Editing an antibody Fv against a Bacillales PCI domain-containing protein

The binder covered a mostly helical surface on a PCI domain-containing protein from Bacillales, where tyrosine, methionine, valine and leucine side chains lay among charged and polar ones. All structures and binding outcomes here were estimated by computation, and none was measured.

Target sequence: METEELYQYVSSMITSSTHRPKYMSISTVKVADLLGVPLSDVENGLNELIADGRLTTTKLDQPPYKEVFMLQ

Starting Fv: VH: QVQLVQSGAEVKKPGASVKVSCKASGYNFDLDTFHWVRQAPGQGLEWMGRILILLDKKKYAPRLQDRVTMTRDTSTSTVYMELSSLRSEDTAVYYCARDRIEEPPEFYWGQGTTVTVSS VL: DVVMTQSPLSLPVTLGQPASISCKSSQSLPEYIQKLLFNWFQQRPGQSPRRLIYEASNRASGVPDRFSGSGSGTDFTLKISRVEAEDVGVYYCMQDYRASLTFGQGTRLEIK

Computed backbone of the complex, before any changes:
Amino acid sequence: METEELYQYVSSMITSSTHRPKYMSISTVKVADLLGVPLSDVENGLNELIADGRLTTTKLDQPPYKEVFMLQ
Amino acid sequence: QVQLVQSGAEVKKPGASVKVSCKASGYNFDLDTFHWVRQAPGQGLEWMGRILILLDKKKYAPRLQDRVTMTRDTSTSTVYMELSSLRSEDTAVYYCARDRIEEPPEFYWGQGTTVTVSS
Amino acid sequence: DVVMTQSPLSLPVTLGQPASISCKSSQSLPEYIQKLLFNWFQQRPGQSPRRLIYEASNRASGVPDRFSGSGSGTDFTLKISRVEAEDVGVYYCMQDYRASLTFGQGTRLEIK
């Protein structure tokens, strides 16, 4: 799987968010299923995008205190 | 919210093709994955394939992959399923179904399109 | 490939009594993943299907709380605590895996 395809899908999900700042809870299992790729490909791709500074994560301060994804 | 409206019933002869449309209302069509599922009279649900709109990625059921084509038109928020070389066993109600990663997740079905194949 | 096996295929139930439907997936996945990909659908006579349960145990919007889902490993169960007349129809389990959907054969619920 190409990391750019993963980025396109994830960034579209985050951009659709009504939160300010924009974020999205992302199920890596569901993304892998929808894209039709192994879960490890999604996990590795997300880690690469975070390492490259294209995605970042934060933990919400409200229940259920989920880790969420944001752009840049 | 999201509504899926399919094209009307079709009657076809064996060997012909049919193209069924599914128009989605709502927002963010690009985020959608559309499945096509058919149901022969008195039978269960049979998955035919899916199209991931943003990336134009398609996957078809192996039993149908030689005869089915799925396409999308983002300007009209419409997906299409075309089934060729029709046989009597293709007589069924054809559903589009929309899946999108959201919380809570949404999975909606169109009203169905009856396709009858008879000589 | 993946087969989803439901039992029973026909389920006559007295109004007000509980009902239980089983589904087994032939696909062996880690249990956590299996649950996330597992769904139940209801199809009332003459209607399109609708989702009742997602991620094995979560009720979809608008689904009455008399419906519940549970499961472990490859075995999953849909329960209706008290069957009502509107519950007549066919119930399908479904697993989405690698961009594909696999449905069980369906269980026809009837009032006897």

Binder residues carry H: or L: for the heavy or light chain, and target residues have no prefix. Numbering is sequential along each chain rather than by an antibody scheme. Each trial was made from, and compared with, the best design so far, called the reference. Initially this was the starting Fv.

In trial 1, the H:Leu54Val mutant was predicted to bind about as well as the reference. In CDR-H2, the leucine had rested against Gln8 and Tyr9, while the shorter valine kept only Tyr9. The Gln8 contact therefore seemed dispensable. The edit was not kept.

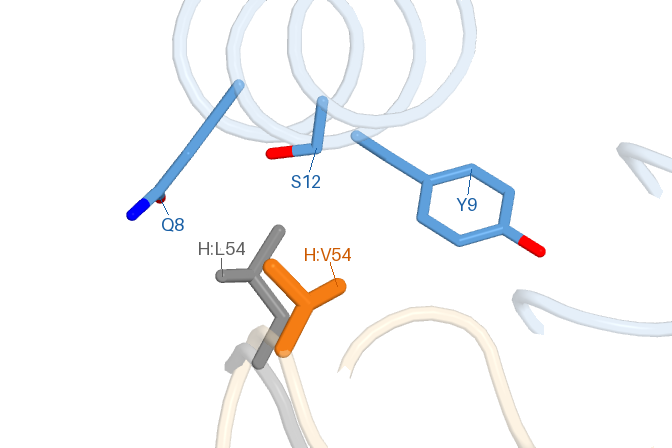
H:Leu54Val near Gln8, Tyr9 and Ser12, with the old side chain gray, the new one orange and target residues blue. The close-ups each come from a single predicted structure, whose polar contacts are dashed; the description keeps to bonds found in a majority of the models.

With H:Thr33Tyr + H:Lys57His in trial 2, the complex was expected to form less readily. H:Thr33 in CDR-H1 had touched Leu34, and H:Lys57 in CDR-H2 had made a salt bridge with Glu5. The variant could not be placed reliably on the target. Crowding by tyrosine and loss of the charge pair were both plausible causes.

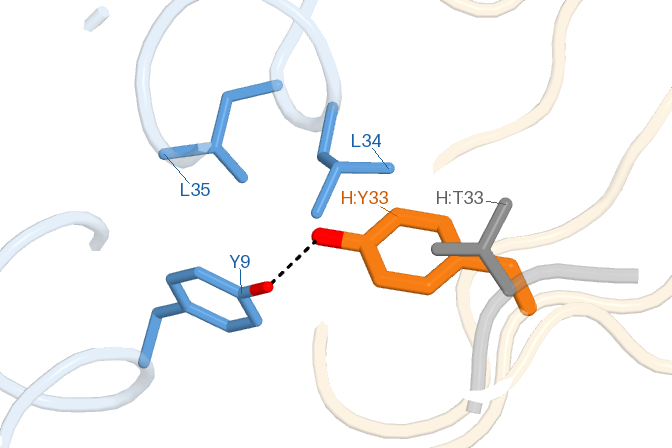
H:Thr33Tyr with Tyr9, Leu34 and Leu35.

In the H:Leu31Tyr variant of trial 3, the binder's predicted hold was weaker. This CDR-H1 leucine had lain against Ser12 and Met13. No dependable pose emerged, so it is only an inference that the ring was too large to fit against the helix.

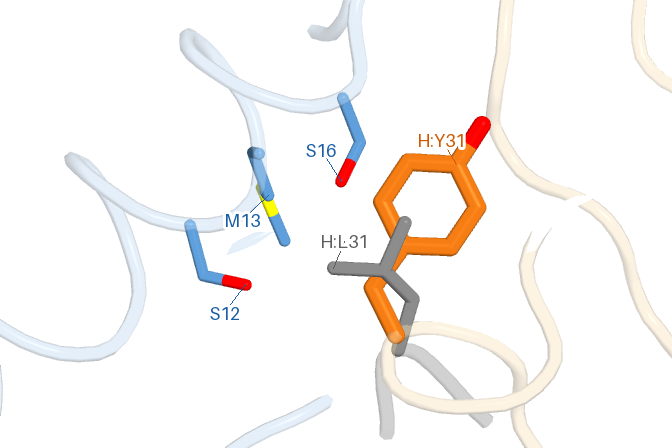
H:Leu31Tyr with Ser12, Met13 and Ser16.

Trial 4, H:Arg50Gly, left predicted binding about as it was. Removing this CDR-H2 side chain cost a hydrogen bond to the Leu34 backbone, and H:Leu31 slipped off Met13. The bond apparently contributed little on balance, and the reference stayed the same.

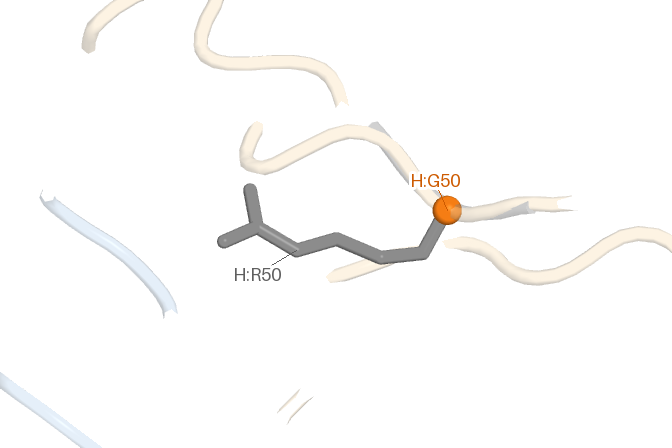
H:Arg50Gly, with the old binder laid onto the new pose and no target residue near enough to draw.

Trial 5 introduced L:Tyr97Asn, with essentially no net effect on computed binding. This CDR-L3 position lost its backbone hydrogen bond to Asp33 and only grazed Val29. Meanwhile H:Arg50 gained a salt bridge with Asp33 and L:Lys35 reached Ser27, which may have compensated. The edit was not carried forward.

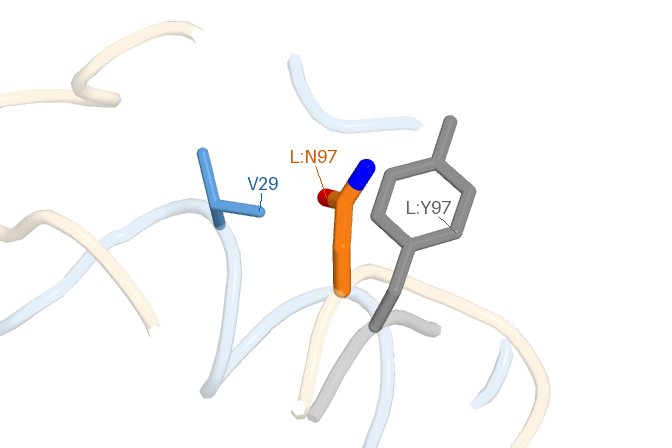
L:Tyr97Asn near Val29, with the old binder laid onto the new pose.

Once H:Arg50Gln + L:Tyr97Asn was introduced in trial 6, the modelled interaction weakened sharply. The original residues had hydrogen bonded to Leu34 and Asp33, respectively, and the variant had no trustworthy pose. Since L:Tyr97Asn alone and glycine at H:50 had each been tolerated, the cause may have been glutamine specifically, or disturbing both contacts at once.

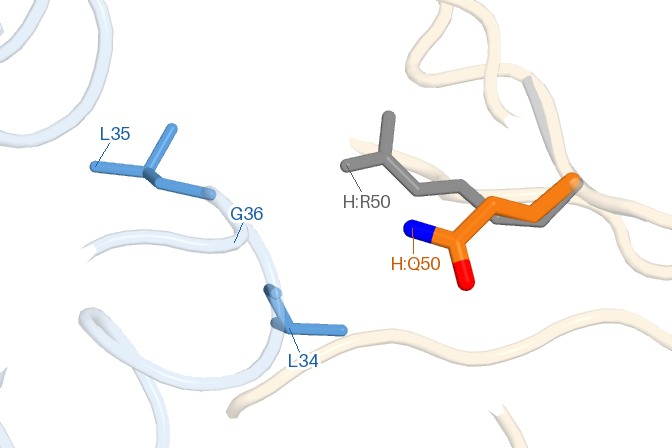
H:Arg50Gln laid onto the reference pose, near Leu34, Leu35 and Gly36.

The H:Leu54Asp mutant of trial 7 was predicted to bind less avidly than the reference. Its placement was uncertain. Valine had been acceptable here, so shortening was a less likely explanation than the cost of stripping water from a carboxylate beside Gln8 and Tyr9.

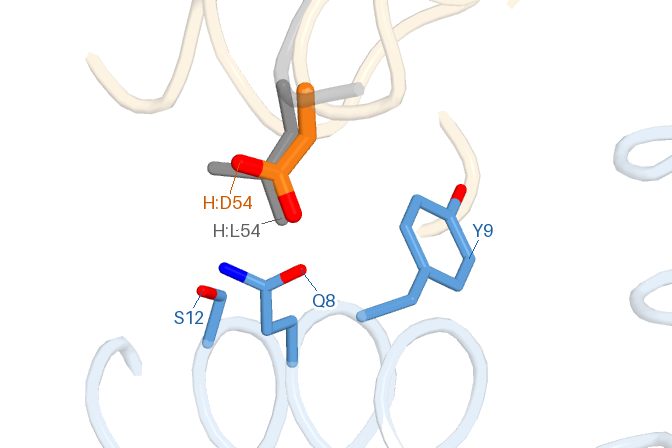
H:Leu54Asp laid onto the reference pose, near Gln8, Tyr9 and Ser12.

With L:Arg98Asp in trial 8, the complex was expected to form less readily. This CDR-L3 arginine had bonded to Asp33 through its backbone. The variant's contacts could not be established, but a negative charge so near Asp33 may have repelled it.

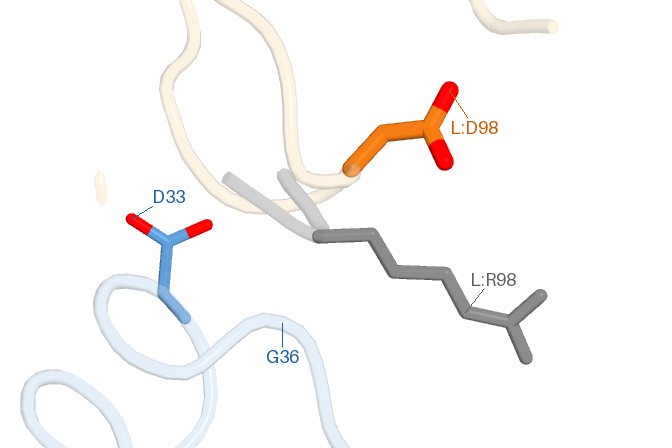
L:Arg98Asp laid onto the reference pose, near Asp33 and Gly36.

In trial 9, the H:Leu55Lys variant had a weaker predicted hold. The CDR-H2 leucine had packed against Glu5 and Gln8. Lysine might have paired with Glu5, but no clear binding arrangement emerged. Leucine's packing was perhaps worth more than another positive charge near H:Lys57, which already engaged that glutamate.

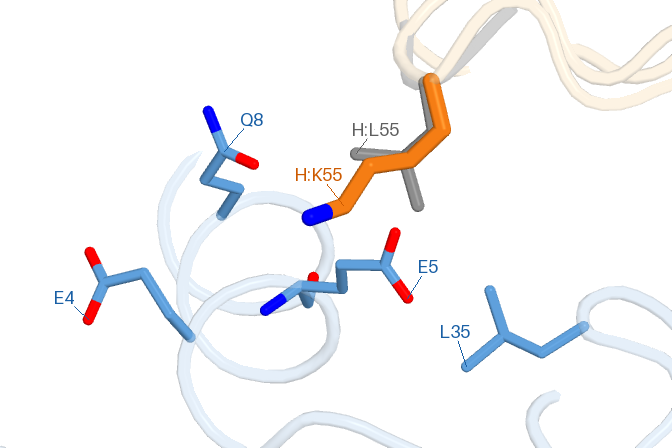
H:Leu55Lys laid onto the reference pose, near Glu4, Glu5, Gln8 and Leu35.

Trial 10, H:Leu31Thr + L:Leu37Arg, left computed binding roughly unchanged. Threonine kept the Met13 contact but lost Ser12. In CDR-L1, arginine gave up Val29 and added a salt bridge to its contact with Asp33. Gains and losses may have cancelled, and the starting Fv remained the reference.

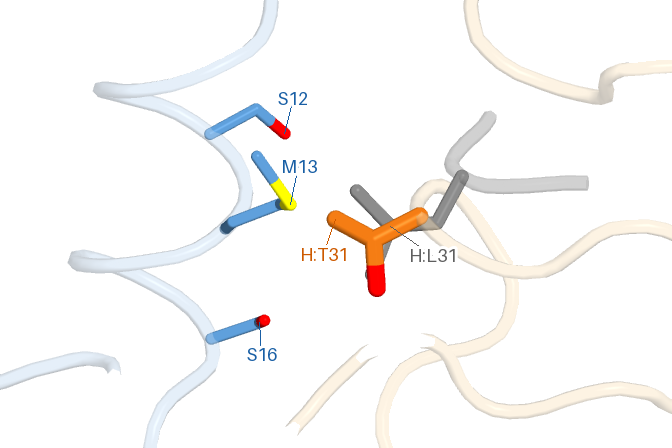
H:Leu31Thr with Ser12, Met13 and Ser16.

Trial 11 changed the binder by H:Leu54Thr + L:Leu36Glu, and predicted binding improved. Threonine only brushed Gln8, Tyr9 and Ser12. In CDR-L1, glutamate preserved the leucine's packing against Val29 and added a hydrogen bond to Ser27. That bond is a plausible source of the gain, although neither edit was tested alone. Both were carried forward.

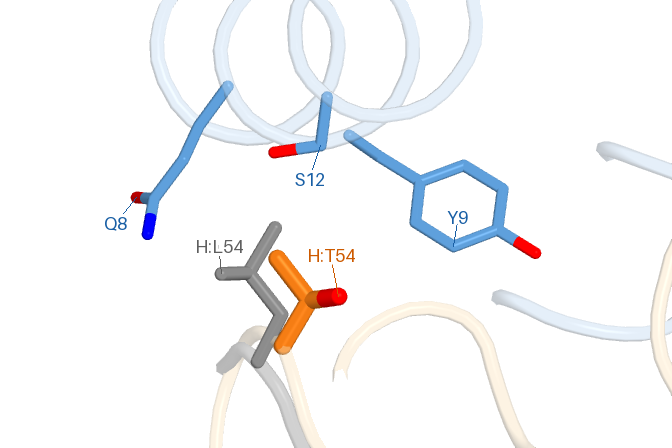
H:Leu54Thr with Gln8, Tyr9 and Ser12.

Once H:Ile101Trp was introduced in trial 12, the modelled interaction strengthened. This CDR-H3 isoleucine had sat among Met13, Lys30, Val31 and Leu34, and tryptophan exchanged Leu34 for Ser27. The pose shifted, bringing H:Asn28 to Ser16 and H:Glu102 to Thr18, while H:Leu31 left Met13, H:Arg50 left Leu34 and H:Leu52 left Tyr9. The broad indole probably filled this largely nonpolar patch between helices more fully. This variant became the reference.

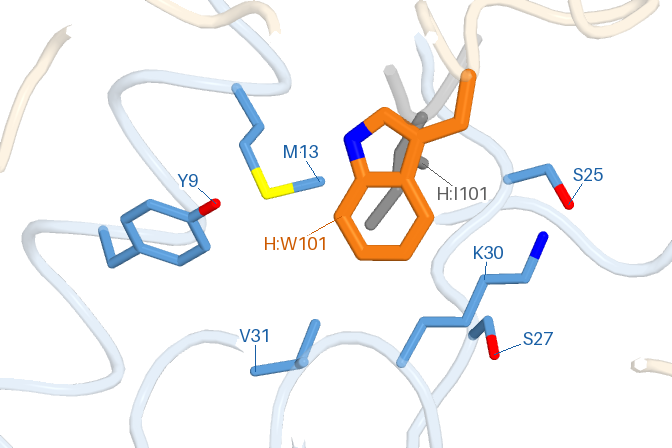
H:Ile101Trp among Tyr9, Met13, Ser25, Ser27, Lys30 and Val31, with the old binder laid onto the new pose.

The H:Leu52Phe + L:Glu55Thr mutant of trial 13 was predicted to bind far less avidly. In CDR-H2, phenylalanine retained the leucine's contact with Leu34 and added Tyr9. In CDR-L2, threonine lost the glutamate's salt bridge with Lys66. H:Asn28 also left Ser16, and H:Glu103 left Lys66. This trial could not separate the added bulk from the lost charge.

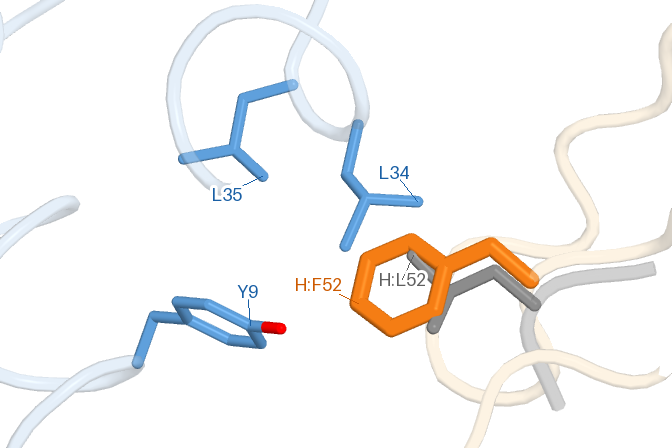
H:Leu52Phe with Tyr9, Leu34 and Leu35.

With L:Tyr32Asn + L:Tyr97Asp in trial 14, the complex was expected to form much less readily. L:Tyr32 in CDR-L1 had hydrogen bonded to Glu43, and L:Tyr97 had lightly touched Asp33. Neither replacement made a lasting contact. The missing bond, a new acid near Asp33, or both could have been responsible.

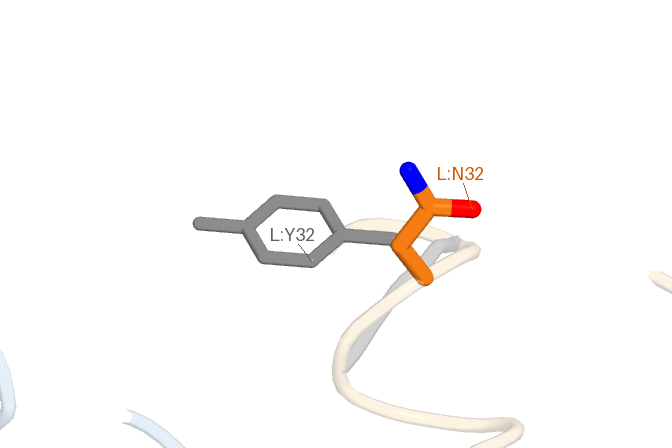
L:Tyr32Asn, with the old binder laid onto the new pose and no target residue near enough to draw.

In the L:Ala99Lys variant of trial 15, the predicted hold was far weaker. The CDR-L3 alanine had nestled against Asp33. Lysine made a backbone hydrogen bond there but no salt bridge, and L:Leu37 lost Val29. These modest changes did not fully explain the drop, though a long side chain may have fitted poorly.

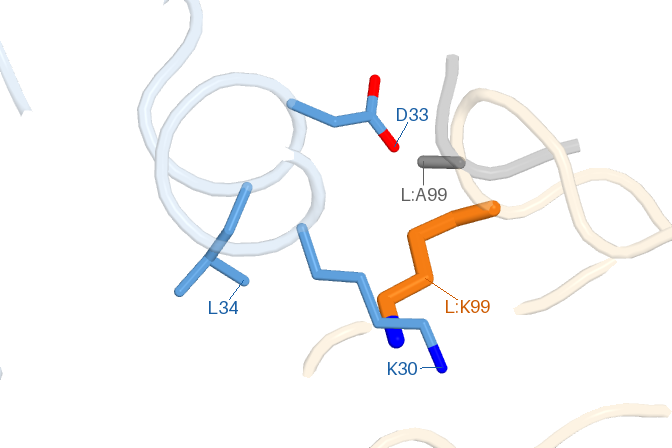
L:Ala99Lys with Lys30, Asp33 and Leu34.

Trial 16, L:Asp96Arg, strengthened predicted binding. This CDR-L3 aspartate had paired with Lys30, whereas arginine lay against Asp33 and formed a salt bridge with it. The pose shifted again, restoring the contacts of H:Arg50 with Leu34, H:Leu52 with Tyr9 and H:Lys57 with Glu5, while CDR-H3 lost hydrogen bonds to Thr18 and His19. The aspartate had been close to Asp33 in the starting model, so the reversal may have turned repulsion into attraction. The edit joined the reference.

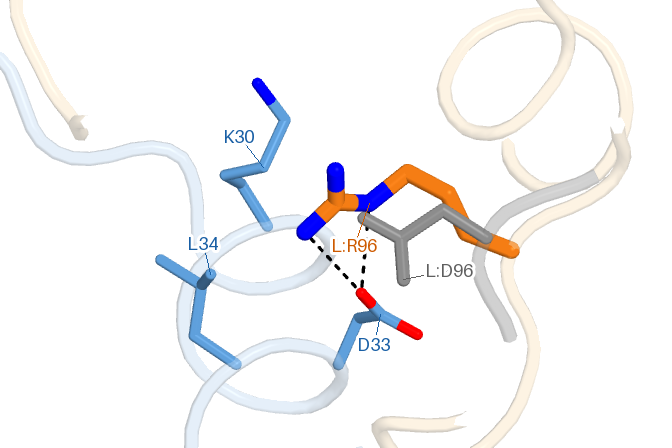
L:Asp96Arg near Lys30, Asp33 and Leu34, with the old binder laid onto the new pose.

Trial 17 introduced L:Glu36Asp + L:Ala99Val, and computed binding was greatly impaired. The shorter acid still touched Val29 but no longer bonded to Ser27. Valine only skimmed Asp33 and Gly36, and the backbone hydrogen bonds from L:99 and L:97 to Asp33 disappeared. Either lost reach or a branched side chain displacing CDR-L3 could account for this.

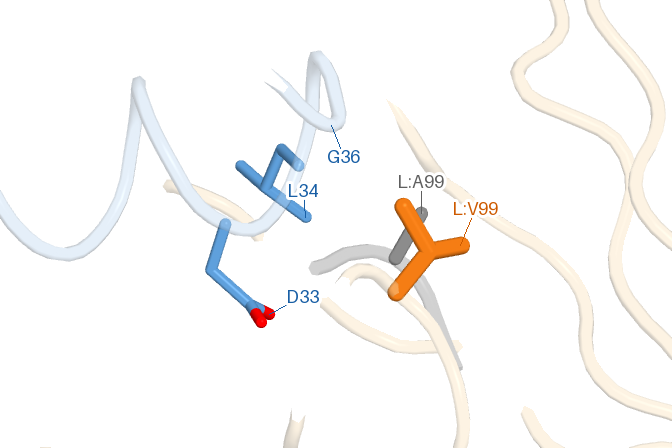
L:Ala99Val with Asp33, Leu34 and Gly36.

In trial 18, the H:Leu52Phe mutant was predicted to bind far less avidly than the reference. Phenylalanine kept Tyr9 and added Leu35, while L:Arg98 lost Pro38. The local contacts gave no clear reason, though the ring may have disturbed how the Fv sat. Its effect alone suggested that it had also contributed in trial 13.

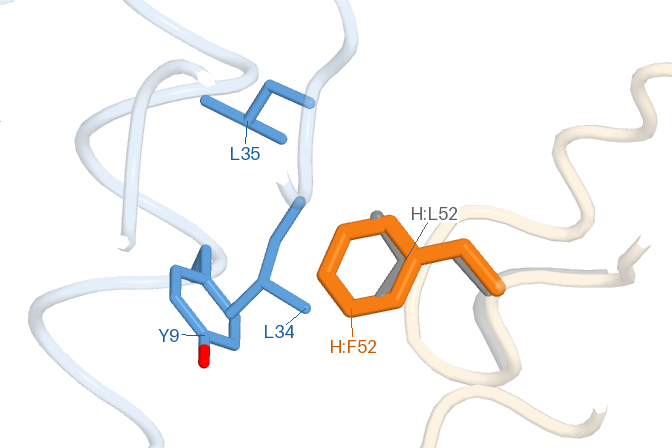
H:Leu52Phe beside Tyr9, Leu34 and Leu35.

The best design was that of trial 16, carrying H:Leu54Thr + H:Ile101Trp + L:Leu36Glu + L:Asp96Arg. It was predicted to bind far better than the starting Fv, with moderate confidence in its modelled interface.

Final Fv: VH: QVQLVQSGAEVKKPGASVKVSCKASGYNFDLDTFHWVRQAPGQGLEWMGRILITLDKKKYAPRLQDRVTMTRDTSTSTVYMELSSLRSEDTAVYYCARDRWEEPPEFYWGQGTTVTVSS VL: DVVMTQSPLSLPVTLGQPASISCKSSQSLPEYIQKELFNWFQQRPGQSPRRLIYEASNRASGVPDRFSGSGSGTDFTLKISRVEAEDVGVYYCMQRYRASLTFGQGTRLEIK

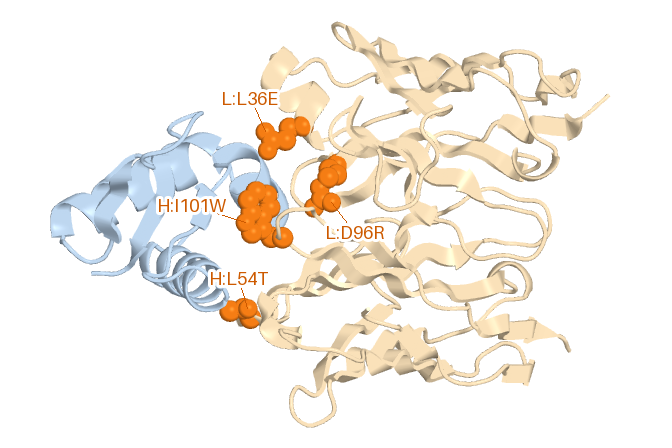
The final complex, with the target pale blue, the binder pale orange and the side chains that differ from the start as orange spheres.

For this target, the predictions favored a large aromatic at H:101, which in the final model touched Met13, Ile26, Ser27, Lys30 and Leu34. Along the helix from Glu5 to Met13, they favored keeping leucines at H:31, H:52 and H:55, with H:Lys57 paired to Glu5. H:54 tolerated smaller neutral side chains. Aromatics at H:31 or H:52, aspartate at H:54 and lysine at H:55 were the choices to avoid.

On the light chain, the predictions favored arginine at L:96 against Asp33 and a small residue at L:99, with the CDR-L3 backbone close enough to hydrogen bond to that same aspartate. The best design also had nonpolar CDR-L1 side chains around Val29, L:Glu55 paired with Lys30, and a glutamate at L:36 long enough to reach Ser27, although none of these was tested in isolation. Acids in CDR-L3 near Asp33 and extra bulk at L:99 were disfavored.